A leucine on a surface strand marks this site on the target, a NUDIX domain-containing protein. It offers a small hydrophobic foothold among charged side chains, with backbone nearby that is free to make hydrogen bonds. The binder is a 65-residue, three-helix minibinder.

Target sequence: MYKNYRKGIFCVVYYRKEFLLLHRKLHWKGWEFPKGGIKRGESKEKAALREVKEETGLDVLKLRKFPVKGRFTYDKRTQASRKARGATYVLFSALVEKNKVRLCRKEHDGFRWCSAEEALGLLTWPNQRHCLEIVAKSLGIRK

Starting binder: GLSPYERFQQVLNAAMDELNYDQIDEFAKQFRAWKAKHDSGDLPYAERMERRIQFVREFMARARQ

Predicted starting complex, target first:
């Protein structure tokens, strides 16, 4: 039985009033914003910048850390595969250039620039919808 | 040690922290146009990042006037 959690970040990527969602094809299918693990010796901020660049090819103009943390438990198959009970995350937002998106095709097969409302309708996981609401509220887009 | 991209990223983020949202929006428009014309994949990667740093610093010099 695994008791450890992998450390990670969530990063809500935006330009003006639009949010960038990625369509995931690896392990499950659905819409998400960039996320990933923190490497050994890597700060949370460095991990967020790296994940956005790797997953989208976009340069981050401004990174903001939110006082939002969470964790989730993997299903049993994923726990065995990753040798971990689940993952933790710290929430960031990343103001990026709006330019050509260059996906990491190993994990994602599509992307969409969305309004906050569209993004909330598309995001697969409730914790990501919650995180998007927090970022959108901080930007004055939602109440 | 920082990679060439990481060094560029630090310069960019420090610069953006000095700007208001209207200035950041103007930067984003100019940076996109500059990259389309001048950010050639034919140059060595480290040189590309130094040229990006130069663009950021030139923009900031104008914005501070």
């Amino acid at each position: 039985m695994y008791k450890n959690y992998r450390k990670g970040i969530f990063c809500v990527v935006y330009y003006r009033k639009e949010f960038l969602l990625l369509h995931r094809k690896l392990h499950w299918k659905g819409w998400e914003f960039p996320k990933g693990g923190i490497k050994r010796g890597e700060s949370k901020e460095k991990a967020a910048l790296r994940e956005v660049k790797e997953e989208t090819g976009l340069d981050v103009l401004k990174l903001r850390k939110f006082p939002v943390k969470g964790r989730f438990t993997y299903d049993k198959r994923t726990q065995a595969s990753r040798k971990a009970r689940g993952a933790t995350y710290v929430l960031f937002s990343a103001l990026v250039e709006k330019n050509k998106v260059r996906l990491c095709r190993k994990e994602h097969d599509g992307f969409r620039w969305c309004s906050a409302e569209e993004a909330l309708g598309l995001l697969t996981w409730p914790n990501q919808r919650h995180c998007l609401e927090i970022v959108a509220k901080s930007l004055g887009i939602r109440k | 040690g920082l990679s060439p991209y990481e060094r560029f990223q630090q310069v960019l983020n420090a610069a953006m922290d000095e700007l208001n949202y209207d200035q950041i929006d103007e930067f984003a428009k100019q940076f996109r146009a500059w990259k389309a014309k001048h950010d050639s994949g034919d140059l060595p990667y480290a040189e590309r990042m130094e040229r990006r740093i130069q663009f950021v610093r030139e923009f900031m010099a104008r914005a501070r006037q």

All structures and effects on binding here are computed, and none has been tested experimentally.

That leucine is the target's L61, and the starting binder surrounds it with L12 and M16 from helix 1 and F27 from helix 2. On one side, helix 1 reaches the target's L49, K53 and D59. On the other, helix 2 meets the target's Y15, R16 and E97. Each round mutates the current lead, initially this starting design, and is judged against it.

The first round combines Q9->E and M16->W, and predicted affinity falls sharply. In the lead, Q9 lies against the target's L49 and hydrogen-bonds to its V60 backbone, while M16 covers its L61. The variant cannot be placed reliably, so I can only suspect that a charge beside L49 or a bulky indole over L61 fits poorly.

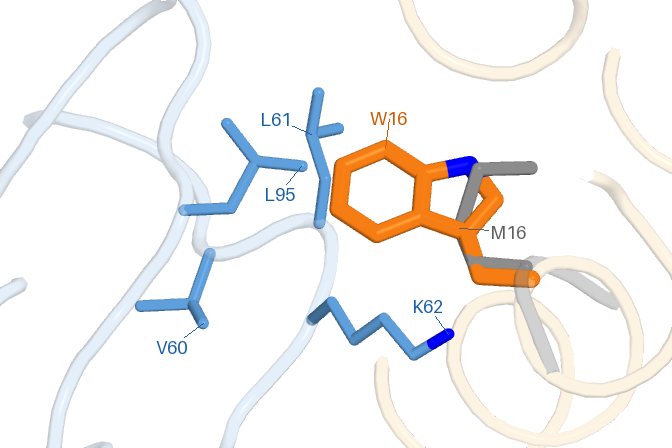
M16->W overlaid on the earlier pose near target V60, L61, K62 and L95, with the old side chain gray, the new one orange and target residues blue. Here and below, any dashes link polar atoms that lie close in one sampled model; some don't hold up in repeat predictions, and the text doesn't count them.

D25->E with K35->S ranks far worse. The binder's D25 hydrogen-bonds to target Y15 and pairs with R16, and its K35 forms salt bridges with target D59 and E97. No dependable pose emerges. Glutamate keeps the charge but lengthens the reach, and serine gives up the charge entirely, so either could undo the anchoring of helix 2.

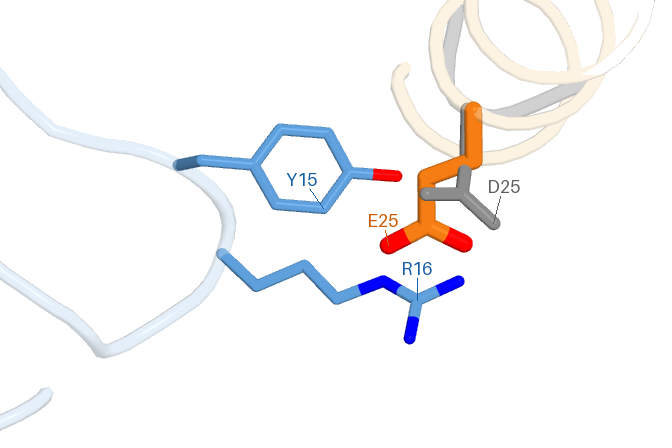
D25->E overlaid on the earlier pose beside target Y15 and R16.

Next come L12->W and M16->A, which are predicted to diminish binding severely. Both original side chains rest on the target's L61, and the variant has no convincing placement. Enlarging one while shrinking the other probably fails to rebuild the surface that cups the leucine.

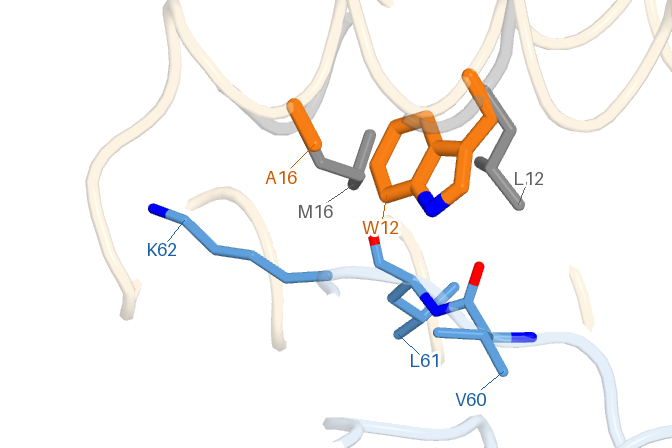
L12->W and M16->A overlaid on the earlier pose near target V60, L61 and K62.

With E6->K, D25->E and K35->R, computed binding goes down steeply. The binder's E6 only grazes target K46, but a lysine there would bring like charges together. The other mutations preserve the charges facing target R16 and D59 while altering their geometry. With the pose uncertain, I cannot separate these effects.

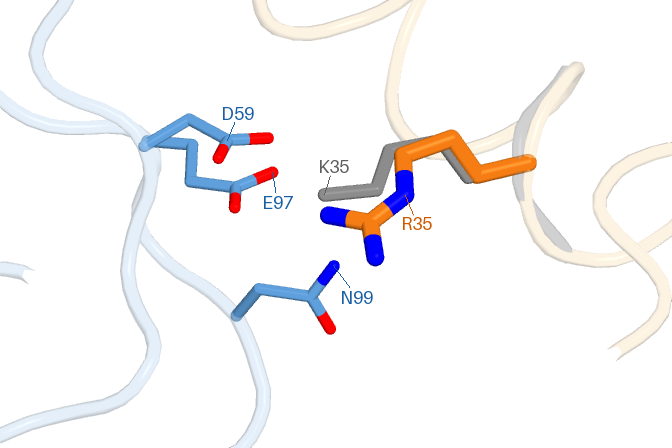
K35->R overlaid on the earlier pose near target D59, E97 and N99.

N13->T together with E58->D ranks better, and this becomes the current lead. The binder's N13 had hydrogen-bonded to the backbone of target V60 and L61, yet T13 makes no lasting contact, and position 58 in helix 3 makes none before or after. Meanwhile the binder's I24 settles against target L61, and its K35 against E97. A shorter residue at 13 may let the helices seat differently, though the contacts do not really explain the gain.

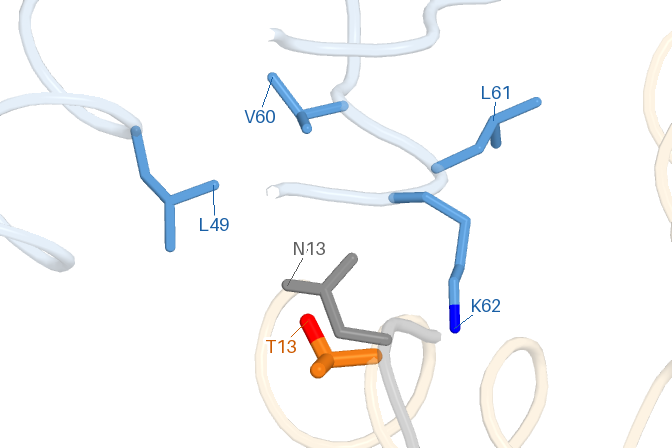
N13->T near target L49, V60, L61 and K62.

The next round makes L12->H, A28->V and F31->Y, and predicted affinity drops a long way. In the lead, L12 touches target L61, A28 skims Y15, L61 and E97, and F31 leans on E97. The variant's position is unresolved. A polar ring against the leucine is a plausible problem, as is added bulk on helix 2.

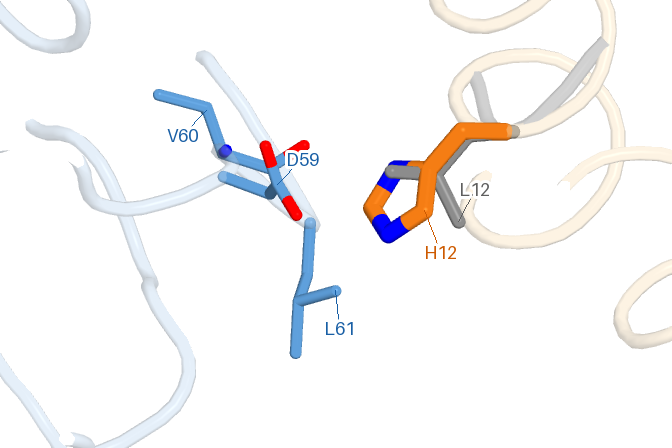
L12->H overlaid on the earlier pose near target D59, V60 and L61.

L12->V and K29->S also rank much worse. Valine still reaches target L61, and serine removes a positive charge near target R16, which looks harmless. The binder's T13 and F31 gain contacts with target K62 and L61, but its Y5 and F8 lose their packing around D59. The shorter, β-branched valine may change how helix 1 lies.

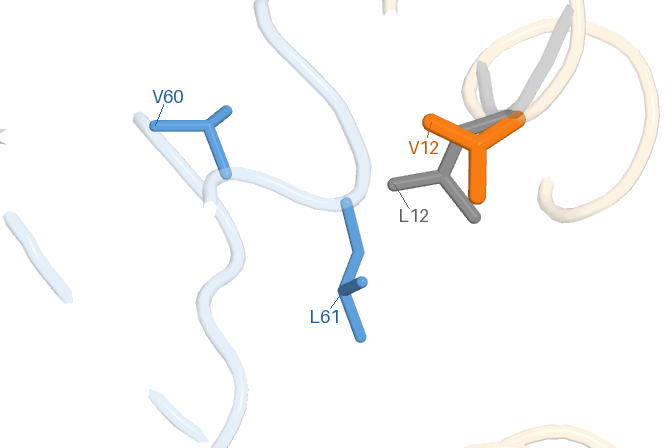
L12->V beside target V60 and L61, with the old binder overlaid on the new pose.

Q9->I with K29->T leaves computed binding essentially unchanged, so the lead stays. Isoleucine gives up the hydrogen bond to target V60 but touches both L49 and L63, while threonine removes the like charge near R16. The binder shifts, its Y5 leaving target K53 and D59 for L49 and its E6 hydrogen-bonding to S43. Position 9 apparently can be nonpolar. Losing K29 is tolerated here, which casts more suspicion on L12->V in the previous round.

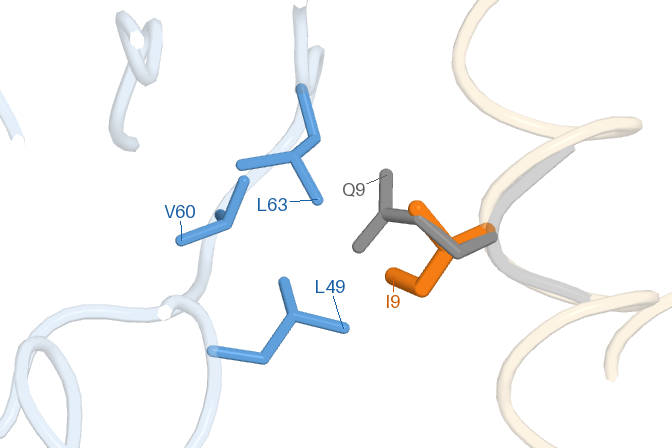
Q9->I near target L49, V60 and L63, with the old binder overlaid on the new pose.

Y5->E, L12->N and R32->Q are predicted to diminish binding greatly. E5 merely brushes target L49, where tyrosine had engaged K53 and D59. N12 touches target L61 and hydrogen-bonds to its backbone, and Q32 keeps arginine's contact with N99. The pose moves, and the binder's F8 and I24 lose packing. The new hydrogen bond seems poor compensation for the nonpolar surface given up.

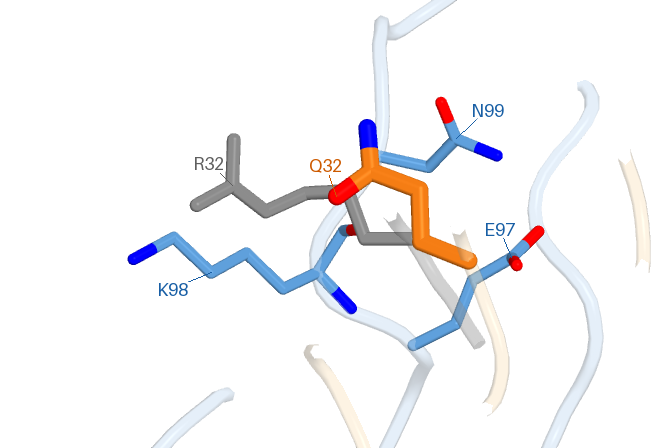
R32->Q near target E97, K98 and N99.

For D17->S and R32->H, predicted affinity falls heavily. Serine abandons the salt bridge from the binder's D17 to target K62, and histidine only just reaches the target's K98 and N99, whereas arginine lay against N99. The binder's I24 also leaves target L61 and K62, and its D25 loses the bond to Y15. Both mutated sites may help keep helix 2 seated.

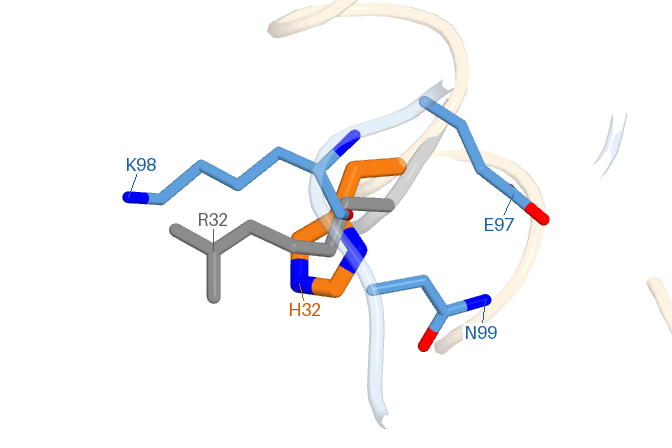
R32->H near target E97, K98 and N99.

S3->D, Q9->Y and Y21->D are predicted to boost binding, and all three carry forward. D3, in the binder's N-terminal loop, forms a salt bridge with target K46 where serine had no partner. Y9 keeps the hydrogen bond to the target's V60 backbone and lies across both L49 and V60. Position 21 trades contact with target L95 for R16, a sensible neighbor for an acid. The binder shifts much as it did with isoleucine at 9, bringing its Y5 onto target K46 and L49 and its E6 to S43. That earlier move brought no net gain, so the new acids may matter, but no mutation is isolated.

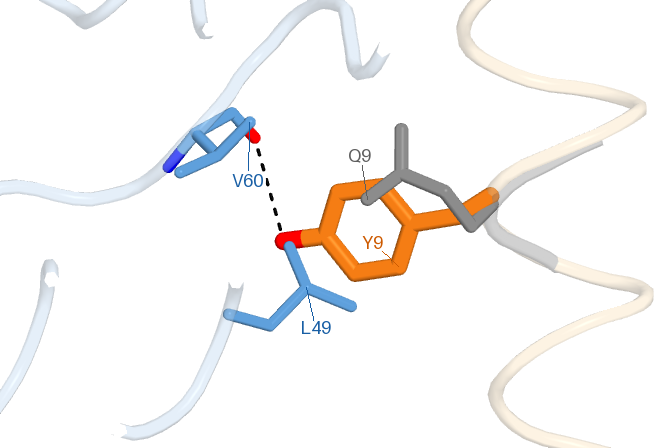
Q9->Y beside target L49 and V60, with the old binder overlaid on the new pose.

Y5->G with D25->S ranks worse. Glycine removes the ring that covered target K46 and L49, and it tends to loosen a helix. Serine hydrogen-bonds to target R16 and E97 but loses aspartate's salt bridge to R16 and its hold on Y15. The binder's R32 also stops pairing with target E97. The replacement hydrogen bonds appear not to cover these losses.

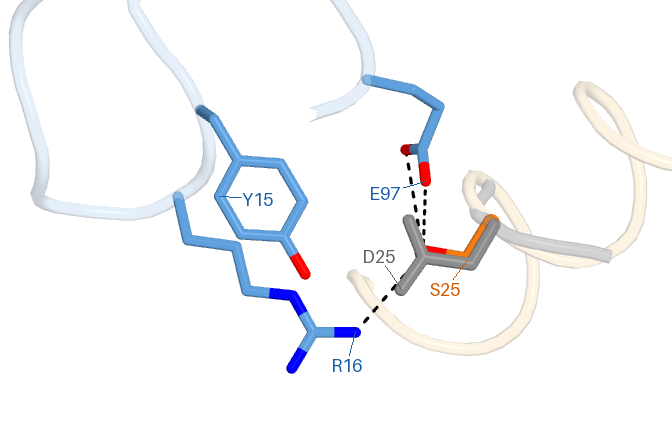
D25->S near target Y15, R16 and E97.

After E6->S, A28->E and K35->T, computed binding goes down drastically. In the lead, E6 bonds to target S43, A28 sits against L61, and K35 pairs with D59. The modeling finds no trustworthy arrangement for the variant. Glutamate at 28 would put a charge by the leucine and near the target's acidic E97, but the lost salt bridge could matter just as much.

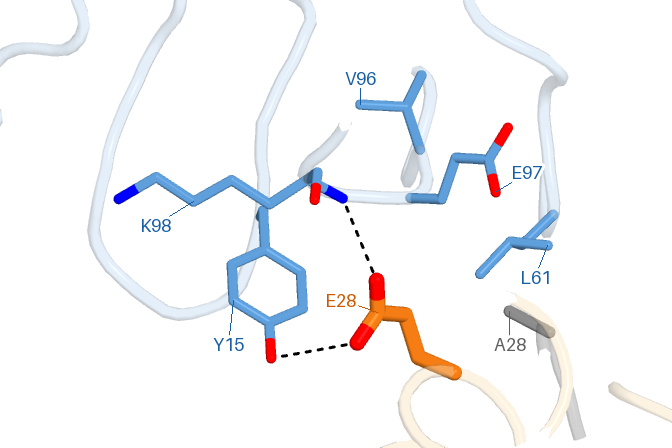
A28->E near target Y15, L61, V96, E97 and K98.

E6->R plus M16->Q ranks far below the lead, and again the pose is undetermined. Arginine might relieve the repulsion between the binder's E6 and target E45, but it risks the bond to S43 and brings positive charge near K46. Glutamine is close to methionine in size, yet presents a polar amide to target L61 and K62.

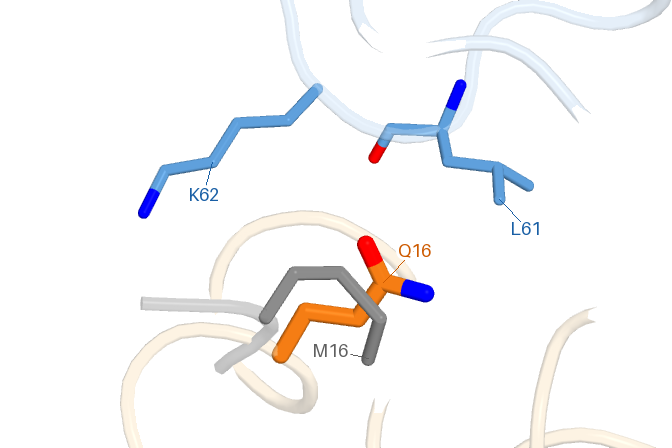
M16->Q beside target L61 and K62.

Y9->R and H38->Y send predicted affinity sharply down. Position 38 on helix 2 stays clear of the target. R9 keeps the hydrogen bond to target V60 and the contact with L49, but loses tyrosine's packing against V60. The binder's R32 gains contacts in the target's K98–N99 loop, while its D3, Y5 and E6 lose interactions with K46 and S43. The backbone hydrogen bond alone seems insufficient to hold this end of helix 1.

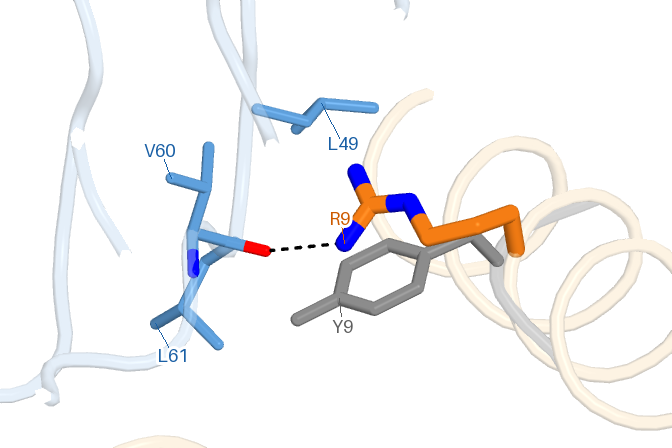
Y9->R near target L49, V60 and L61, with the old binder overlaid on the new pose.

Y5->F with D17->R is predicted to diminish binding substantially. Phenylalanine preserves the contacts with target K46 and L49. Arginine, however, replaces an acid that paired with target K62 and R64, and finds no partner. The binder's E6 and T13 lose contacts too, although helix 2 gains some. Charge reversal beside basic residues is the likelier cause.

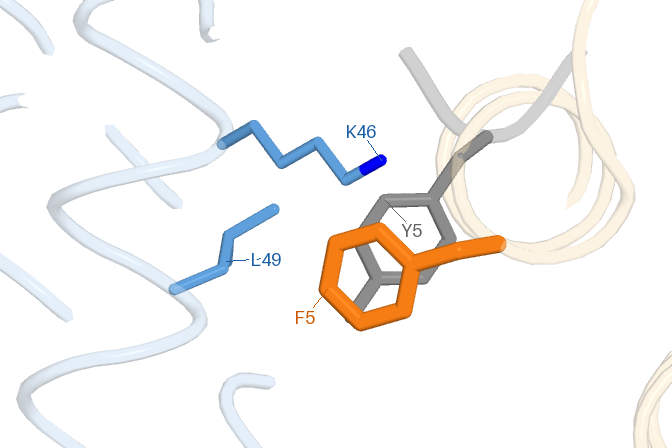
Y5->F beside target K46 and L49.

With Y9->M and Y45->E, computed binding goes up, giving a new lead. Methionine lies against target L49 and V60 as tyrosine did, but without the backbone hydrogen bond, and the binder's A28 slips off L61. Position 45 in helix 3 only grazes target K46 in either form. A flexible nonpolar chain may fit better at 9, or the new acid may attract K46 from a distance, and the contacts cannot tell these apart.

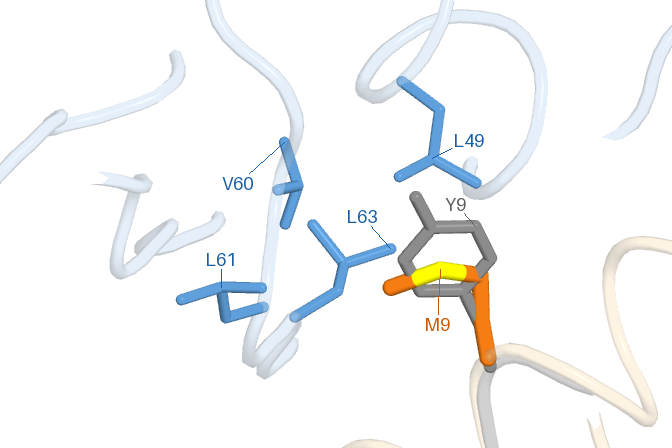
Y9->M near target L49, V60, L61 and L63.

D3->S, L12->A and T13->N rank much worse. Serine loses the salt bridge to target K46, and alanine still touches L61 but with far less side chain. By now T13 contacts target K62 and hydrogen-bonds to the L63 backbone. Asparagine retains both interactions, and a main-chain hydrogen bond to L61 appears. The binder shifts, and its E6 leaves target S43 and E45. Once more, extra backbone bonding does not seem to offset what is lost.

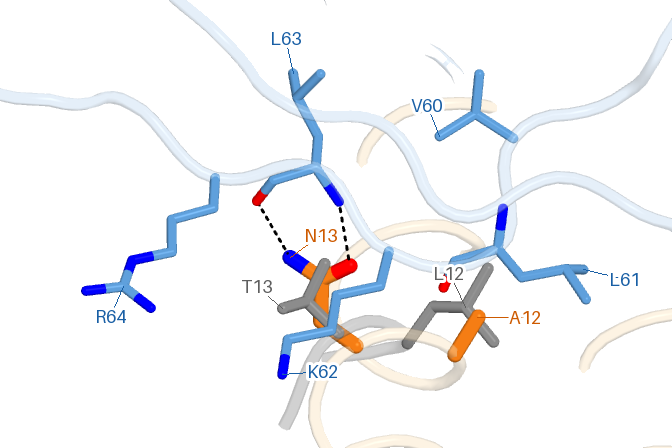
T13->N and L12->A along target V60, L61, K62, L63 and R64.

The best design overall is therefore the lead produced by Y9->M and Y45->E. It ranks far better than the start and has a confidently modeled interface. Relative to the start, it carries S3->D, Q9->M, N13->T, Y21->D, Y45->E and E58->D.

Final binder: GLDPYERFMQVLTAAMDELNDDQIDEFAKQFRAWKAKHDSGDLPEAERMERRIQFVRDFMARARQ

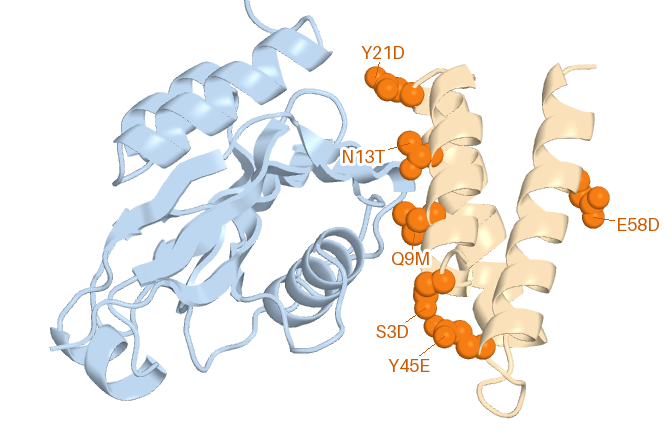
The final complex, with the target pale blue, the binder pale orange and side chains that differ from the start as orange spheres.

The predictions favor a nonpolar center ringed by matched charges, though mutations always came in groups, so each individual preference is an inference. The binder's L12, M16 and F27 cover the target's L61, and every variant that altered L12 or M16 ranks far worse, whether the replacement was larger, smaller or more polar. The target's L49 and V60 suit an uncharged side chain with ample nonpolar surface at binder position 9, with Y5 alongside on L49. Threonine at 13 meets the target's K62 and L63 backbone.

Around that center, the models favor binder acids opposite the target's basic residues: D3 at K46, D17 at K62 and R64, and D21, D22 and D25 around R16, with D25 also bonding to Y15. The binder's E6 bonds to target S43, while its R32 and K35 supply positive charge for target E97 and D59. The changes to avoid are charge at position 9, charge or bulk at 28, removing, reversing or resizing the paired charges, and giving up nonpolar cover on the target's L61 in exchange for a hydrogen bond.